Student: The target is a bacterial glyoxalase/fosfomycin resistance/dioxygenase domain-containing protein: MPITPCLVFNGNTREAIHYYAKVFGQDIPDIMEFGPGNGPDGQPFEKDVQSLVLHSQLIIHGTRVMFSDAMPHDPVAIGQNVTLALHLPDVQIIHETFDKLAQDGNVIMPIQKTFWSEAYGIVEDPLGVQWQLNHEVSEVTA

The starting antibody Fv, numbered sequentially along each chain, is: VH: QVQLVQSGAEVKKPGASVKVSCKAFGYTFTNFSVHWVRQAPGQGLEWVGWINASGNYTNYAQKFQGRVTMTRDTSISTAYMELSRLRSDDTAVYYCARWDFFMFALSIWGQGTMVTVSS VL: DIQMTQSPSSVSASVGDRVTIACRASESVRSSLNWYQQRPGKAPQLLIYAASSLQSGVPSRFSGSGSGTDFTLTINSLQPEDFATYYCQQSDLLPFTFGGGTKLEIK

Folding the sequences together gives this model.
């Protein structure tokens, strides 16, 4: 898959990984930290950088989602124009996932029937990531 | 220093309503959902429901559906639970608790509010 | 709803003893299993989250284990302040549900 989502957070990516693992029922993945390695100028990373997440990933319903921390000097801004859309054939799993994401989050559109879907909703999770959850019936009839 | 402080004990007659408040201190109230859990005298813990962090979504246990309303006022960092059409078996201590999405657990609990429903 | 069965309902023990409390879920909750301590007349307090992780400030004599449907809370070398009621709770699926509690009494 040549395009892969990478979620970047400001120092709390380890916590984010644990959260999404629980939401999606995954084991905690291997987490690669920066460690003492060499920075861009050949110097060891600062102590507060060494424990940050350099790379990790989860497989969420068959899709690889990558995770990393921003450098403390160059933090990311959380935006709204890119969302993650989850398409599943199981309405119960859509409801369960939506409820987990909604707890410390913000419901933009509650799960409801639409003209294209038996269950569709929009939620911002507690980390500021926006999700569309969509029941998708097999396209064999269309 | 992180704590939830609830309103005082209430005595109510059957058929009345009660509104319990839960004020948050020492953390960013708007980042966390609030759950309500009750405990009848001598009994275990029973989940009543929750309101999400932004206050625009609620989920109630089926037995309370239609009788409970959970709200929050971000200007004073306070969550509320209102229970209507009270019965004697609603007599319990009502706790508010902060959900921690990190732990998937109720990490901070209020001190509890005793609600007594008697004739 | 996921039913949580806790055993024993009460246990009598002495300071210094080792106590084990069991919790069984009616279906898998993976590792989303929490333990709370409630001292008489007080609110519950989180002890263990995610089956085995100790909450900040909880003494190392407390430990949790298990996954799926079978979970255990162990208290090594009981102290006087450990005499309380202990509740397990699943947080995998709404509505959240609690075990019936285990009252730990001084012998």
């Amino acid at each position: 898959m040549p395009i892969t989502p990478c979620l970047v957070f400001n120092g709390n990516t380890r916590e984010a990984i644990h959260y999404y693992a629980k939401v999606f029922g995954q084991d905690i993945p291997d987490i690669m930290e920066f460690g003492p390695g060499n920075g861009p100028d050949g110097q060891p990373f600062e102590k507060d950088v060494q424990s940050l997440v350099l790379h990790s990933q989860l497989i969420i319903h068959g899709t690889r989602v990558m995770f990393s921390d921003a450098m403390p000097h160059d933090p990311v801004a959380i935006g709204q124009n890119v969302t993650l859309a989850l398409h599943l054939p199981d309405v119960q799993i859509i409801h369960e996932t939506f409820d987990k994401l909604a707890q410390d989050g913000n419901v933009i559109m509650p799960i409801q029937k639409t003209f294209w879907s038996e269950a569709y909703g929009i939620v911002e999770d507690p980390l500021g990531v926006q999700w569309q959850l969509n029941h998708e019936v097999s396209e064999v009839t269309a | 220093q992180v704590q939830l402080v609830q309103s005082g004990a209430e005595v109510k007659k059957p058929g009345a309503s009660v509104k319990v408040s839960c004020k948050a201190f020492g953390y960013t109230f708007t980042n966390f959902s609030v759950h309500w859990v009750r405990q009848a005298p001598g009994q275990g813990l029973e989940w009543v429901g929750w309101i999400n962090a932004s206050g625009n979504y609620t989920n109630y246990a089926q037995k309370f559906q239609g009788r409970v309303t959970m709200t929050r006022d971000t200007s004073i960092s306070t969550a509320y639970m209102e229970l209507s059409r009270l019965r004697s078996d609603d007599t319990a201590v009502y706790y508010c608790a902060r959900w921690d999405f990190f732990m998937f657990a109720l990490s901070i609990w209020g001190q509890g509010t005793m609600v007594t429903v008697s004739s | 709803d996921i039913q949580m069965t806790q055993s024993p309902s009460s246990v009598s023990a002495s300071v210094g003893d080792r106590v084990t409390i069991a919790c069984r879920a009616s279906e898998s909750v993976r590792s989303s299993l929490n333990w709370y301590q409630q001292r008489p007349g007080k609110a519950p307090q989180l002890l263990i989250y995610a089956a085995s992780s100790l909450q900040s400030g909880v003494p190392s004599r407390f430990s949790g284990s298990g996954s799926g449907t079978d979970f255990t809370l162990t208290i090594n070398s009981l102290q006087p302040e450990d005499f309380a009621t202990y509740y397990c709770q699943q947080s995998d699926l709404l509505p959240f549900t609690f075990g019936g509690g285990t009252k730990l009494e001084i012998k």

What does the site look like?

Tutor: It spans helical target residues from Glu15 to Val23 and Glu96 to Gln103, strand residues Asn106 and Val107, and loop residues including Gly25, Asp104, Gly105 and Pro126. All structures and outcomes here are computed, and none is confirmed by experiment.

Student: The first round pairs heavy-chain Ser33→His with light-chain Asp92→Glu. What happens?

Tutor: Ser33 touches target Gln103 and hydrogen-bonds to Asp104, while Asp92 has a salt bridge and backbone hydrogen bond with target Lys100. Predicted affinity decreases sharply, and no reliable complex emerges. Histidine may crowd serine's small space, though either substitution could be responsible.

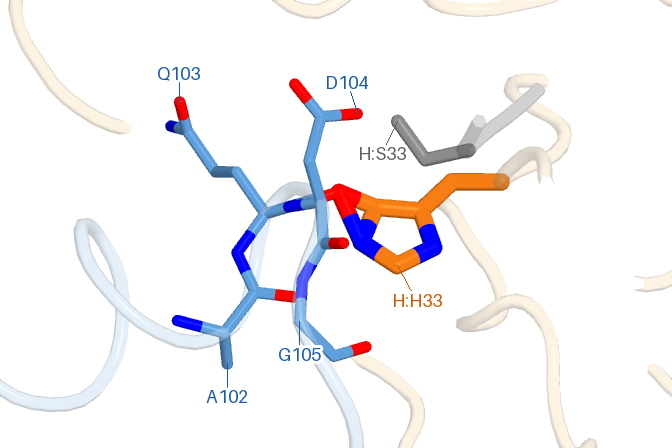
Heavy-chain Ser33→His is shown by target Ala102 through Gly105, with the old side chain gray, the new one orange and target residues blue. Throughout, dashed lines are the polar contacts of just the one model drawn; the text goes by what most predictions agree on, which may be fewer bonds.

Student: What about heavy-chain Trp99→Asn with light-chain Leu94→Lys?

Tutor: Trp99 rests against target Gln103, and Leu94 against target Asp99. The pair is predicted to weaken binding. The binder's placement is uncertain, but lost packing may outweigh any attraction between lysine and aspartate.

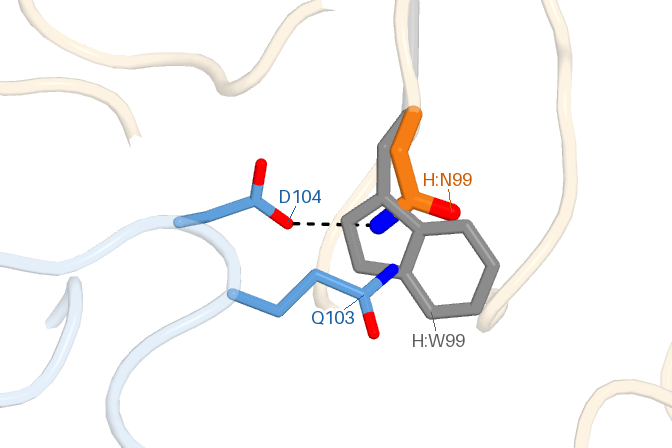
Heavy-chain Trp99→Asn appears beside target Gln103 and Asp104.

Student: And heavy-chain Asn52→Tyr with light-chain Arg30→Ile?

Tutor: Asn52 hydrogen-bonds to the target's Gly105 backbone, and Arg30 lies against target Gly25. This variant is far less likely to bind, by the model. Without a dependable structure, I can only suggest that tyrosine is too long to reproduce asparagine's bond.

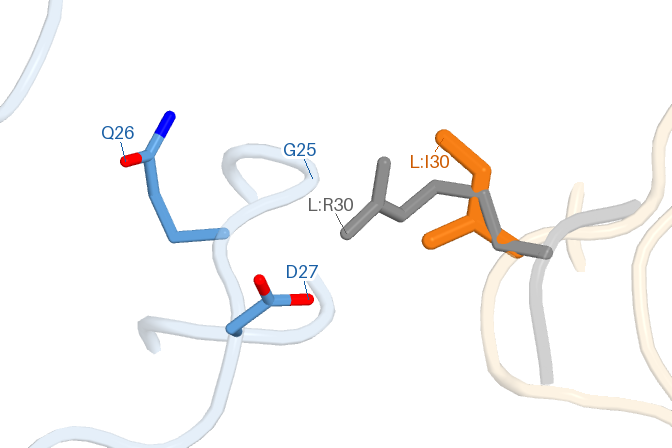
Light-chain Arg30→Ile is overlaid on the earlier pose near target Gly25, Gln26 and Asp27.

Student: How do heavy-chain Ser33→Asp and Phe101→Gln fare?

Tutor: Both original residues contact target Asp104, and Phe101 also nestles against Tyr19, Pro126 and Leu127. The modelled interface deteriorates badly, leaving the new contacts unknown. Aspartate could repel Asp104, and polar glutamine probably suits that largely hydrophobic patch poorly.

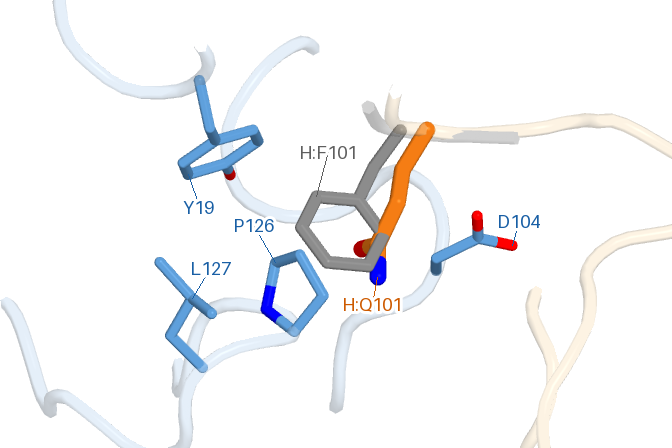
Heavy-chain Phe101→Gln is drawn among target Tyr19, Asp104, Pro126 and Leu127.

Student: Next is heavy-chain Phe104→Ile with light-chain Arg30→Asn.

Tutor: Phe104 covers target Tyr19, Lys22 and Val23, while Arg30 meets target Gly25. Predicted affinity decreases steeply, with no trustworthy arrangement of the complex. Isoleucine is hydrophobic too, but perhaps cannot cover the helix as a flat ring does.

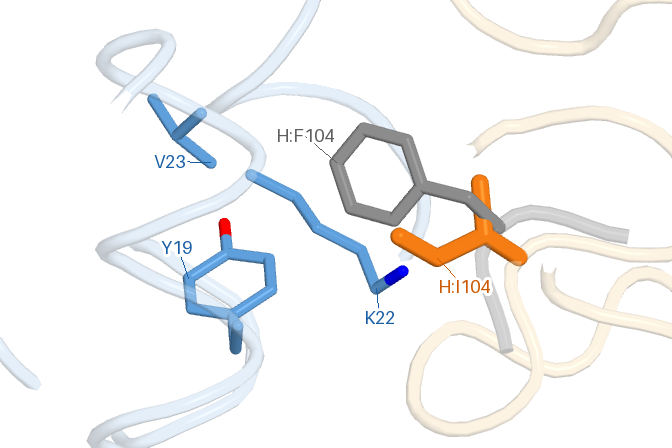
Heavy-chain Phe104→Ile appears with target Tyr19, Lys22 and Val23.

Student: What comes of heavy-chain Ser33→Ile and His35→Phe?

Tutor: These CDR-H1 residues hydrogen-bond to target Asp104 and Gln103, respectively. Replacing them is predicted to weaken binding greatly. The geometry is unresolved, but neither new side chain can hydrogen-bond, which may leave polar target groups without partners.

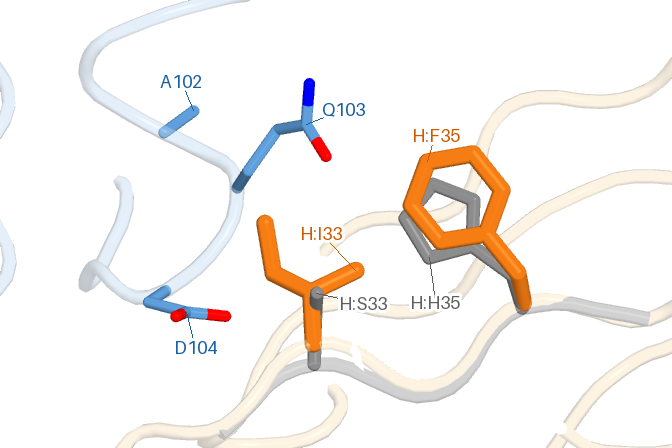
Heavy-chain Ser33→Ile and His35→Phe are overlaid on the earlier pose beside target Ala102, Gln103 and Asp104.

Student: And heavy-chain Tyr57→Phe with Phe102→Asn?

Tutor: Tyr57 lies against target Phe98, Ala102 and Val107 and hydrogen-bonds to Asp99. Phe102 touches target Glu15. By the model, the variant is much less likely to bind, and its position is unsettled. Losing the tyrosine hydroxyl, the nonpolar surface at 102, or both may matter.

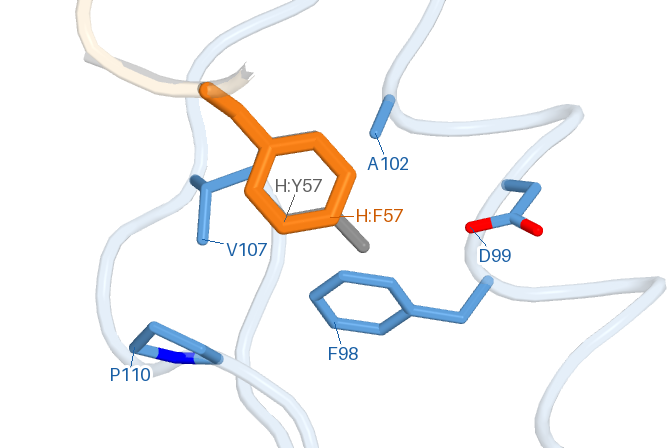
Heavy-chain Tyr57→Phe is shown with target Phe98, Asp99, Ala102, Val107 and Pro110.

Student: What if heavy-chain Asn52→Phe accompanies Tyr57→Trp?

Tutor: The originals supply CDR-H2's hydrogen bonds to target Gly105 and Asp99. The modelled interface deteriorates severely. No credible structure shows why, though larger rings may disrupt those bonds and crowd the loop. The starting sequence remains the working design.

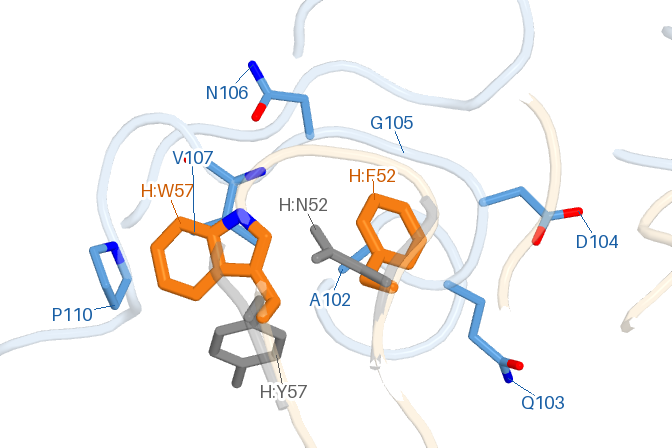
Heavy-chain Tyr57→Trp and Asn52→Phe are overlaid on the earlier pose near target Ala102 through Val107 and Pro110.

Student: Then comes heavy-chain Ser54→Ala with Phe104→Trp.

Tutor: Ser54 touches and hydrogen-bonds to target Asn106, and Phe104 sits on target Tyr19, Lys22 and Val23. Predicted affinity increases, so both substitutions enter the working design. Ala54 still touches Asn106 and trades serine's bond for a backbone-to-backbone bond with target Gly105. Trp104 keeps the old ring's partners and also reaches target Lys100.

Elsewhere, heavy-chain Trp99 gains a hydrogen bond to target Asp104, as do light-chain Ser31 and Ser32 to target Lys22. Heavy-chain Phe101 loses its backbone bond to Asp104 and its contact with target Leu127, and light-chain Asp92 loses its salt bridge. The broader ring may help by spanning both helical stretches, but its share cannot be separated from alanine's.

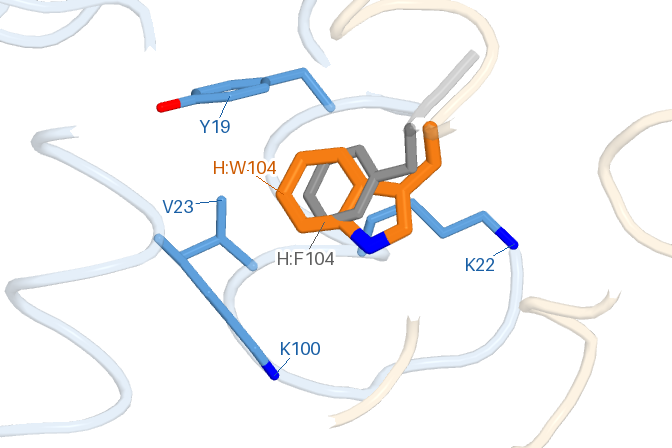
Heavy-chain Phe104→Trp is drawn with target Tyr19, Lys22, Val23 and Lys100.

Student: What do heavy-chain Phe32→His and Phe102→Leu do?

Tutor: Phe32 only grazes target Asp104, and Phe102 leans on target Glu15. The modelled interface improves, and both are carried forward. His32 and Leu102 touch the same partners as before, so the contacts do not explain the gain.

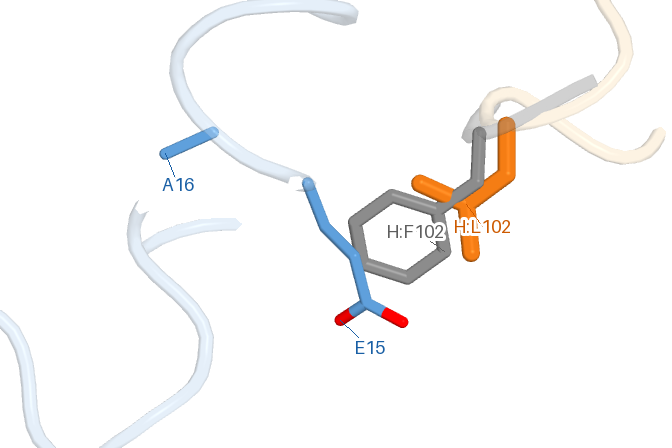
Heavy-chain Phe102→Leu appears beside target Glu15 and Ala16.

Student: How about heavy-chain Asn59→Leu with light-chain Arg30→Tyr?

Tutor: Asn59 hydrogen-bonds to target Asp99. Arg30 touches target Gly25 and lies near Lys100, another positive charge. This round is predicted to weaken binding, so neither substitution stays. Leu59 meets Asp99 without bonding, and Tyr30 still touches Gly25.

Light-chain Asp92 regains its salt bridge, but light-chain Leu94 leaves Asp99, and hydrogen bonds disappear from heavy-chain Ser33 to target Gln103 and from heavy-chain Ala54 to target Gly105. Those losses plausibly outweigh the relief from charge repulsion.

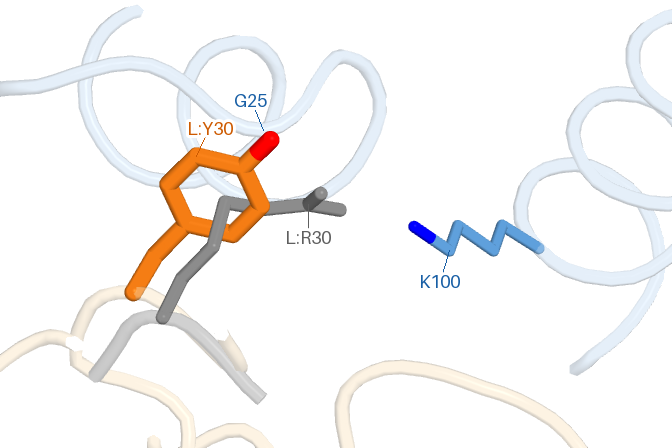
Light-chain Arg30→Tyr is shown near target Gly25 and Lys100.

Student: And heavy-chain Ser33→Leu with Ala54→Ser?

Tutor: In the working design, Ser33 hydrogen-bonds to target Gln103 and Asp104, while Ala54 contacts target Gly105 and Asn106. Predicted affinity decreases greatly, and the binder cannot be placed reliably. The starting interface accommodates Ser54, so bulky, nonpolar Leu33 is the likelier cause.

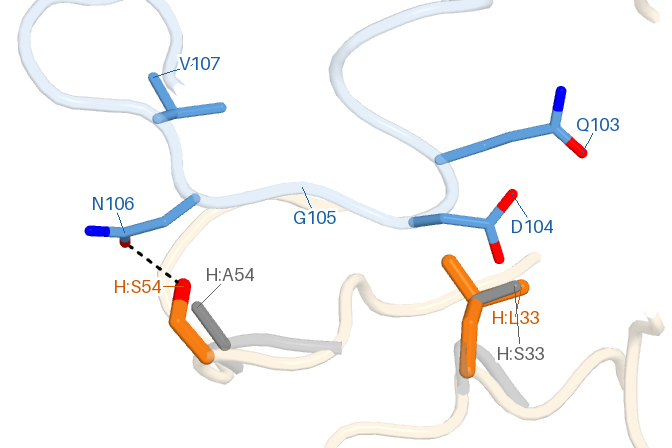
Heavy-chain Ser33→Leu and Ala54→Ser appear along target Gln103 through Val107.

Student: What follows from heavy-chain Asn31→Lys with light-chain Ser32→Glu?

Tutor: Asn31 has only marginal contact with target Asp104, as does Ser32 with target Lys22. The variant is more likely to bind, by the model, and becomes the working design. Lys31 remains peripheral, whereas Glu32 forms a salt bridge with Lys22. Light-chain Arg30 gains a hydrogen bond to Lys22's backbone, while light-chain Ser31 loses its bond to that residue. Charge pairing is a plausible reason, although Glu32 is not tested alone.

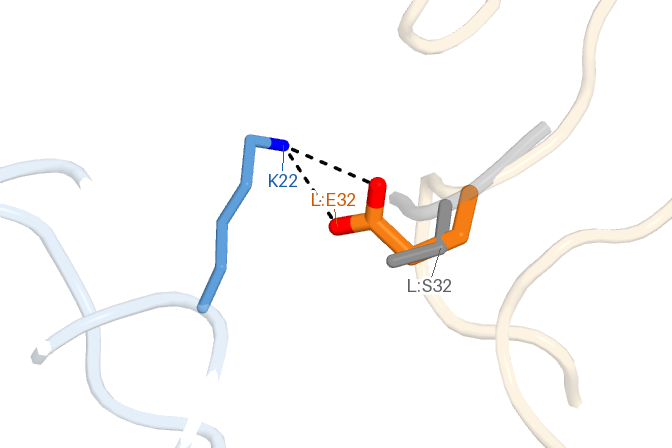
Light-chain Ser32→Glu is drawn beside target Lys22.

Student: Next, heavy-chain Ala54→Ile with light-chain Arg30→Tyr?

Tutor: Ala54 bonds to the target backbone at Gly105 and touches Asn106; Arg30 bonds to it at Lys22 and touches Gly25. The modelled interface deteriorates markedly. Ile54 and Tyr30 keep the packing but lose both bonds. Heavy-chain Asn52 also leaves target Gln103, although heavy-chain Phe101 recovers its earlier contacts. Branched isoleucine may displace CDR-H2, and removing arginine now costs a hydrogen bond too. The working design stands.

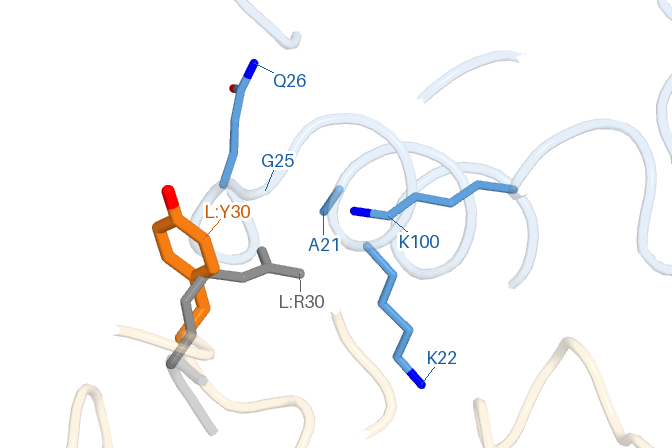
Light-chain Arg30→Tyr appears among target Ala21, Lys22, Gly25, Gln26 and Lys100.

Student: What about heavy-chain Ser33→Asn with Tyr57→Phe?

Tutor: Ser33 bonds to target Gln103 and Asp104, and Tyr57 bonds to target Asp99 while covering Phe98, Ala102 and Val107. Together the substitutions are predicted to weaken binding substantially. Phe57 keeps the packing but loses the bond. Asn33 bonds to Gln103, as heavy-chain Trp99 now does, yet retains only the backbone bond to Asp104. Heavy-chain Asn52 again loses contact with Gln103. Extra bonds to the glutamine apparently cannot replace those to the aspartates.

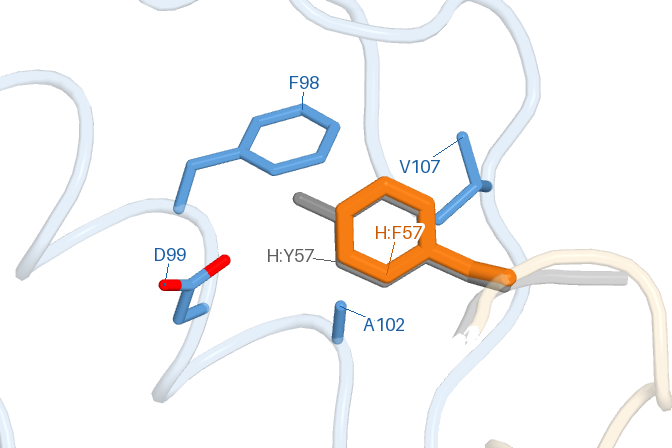
Heavy-chain Tyr57→Phe is shown with target Phe98, Asp99, Ala102 and Val107.

Student: Which design comes out best overall?

Tutor: The one carrying heavy-chain Asn31→Lys, Phe32→His, Ser54→Ala, Phe102→Leu and Phe104→Trp, plus light-chain Ser32→Glu. Its interface is confidently modelled, and predicted affinity increases greatly over the start. Its sequence is: VH: QVQLVQSGAEVKKPGASVKVSCKAFGYTFTKHSVHWVRQAPGQGLEWVGWINAAGNYTNYAQKFQGRVTMTRDTSISTAYMELSRLRSDDTAVYYCARWDFLMWALSIWGQGTMVTVSS VL: DIQMTQSPSSVSASVGDRVTIACRASESVRSELNWYQQRPGKAPQLLIYAASSLQSGVPSRFSGSGSGTDFTLTINSLQPEDFATYYCQQSDLLPFTFGGGTKLEIK

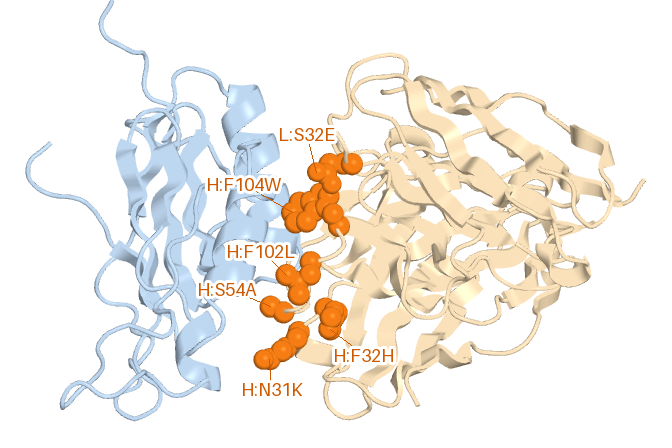
The final complex has the target in pale blue and the binder in pale orange, with side chains that differ from the start as orange spheres.

Student: So what does this target want from a binder?

Tutor: The predictions favor a close-fitting polar center around target Gln103 to Gly105, supplied by heavy-chain Ser33, His35 and Asn52, with a small residue at 54. They favor hydrogen-bond donors for target Asp99, namely heavy-chain Tyr57 and Asn59. Around these, the preferred design has aromatics at heavy-chain 99, 101 and 104, especially tryptophan at 104, with leucine sufficient at 102. On the light chain, acidic Glu32 and hydrogen-bonding Arg30 engage target Lys22.

Because the substitutions come in pairs, individual preferences remain inferences. Still, the predictions argue against enlarging heavy-chain Ser33, putting rings at heavy-chain 52, making CDR-H3's hydrophobic residues polar, or removing the side chains that hydrogen-bond to target Asp99 and Asp104.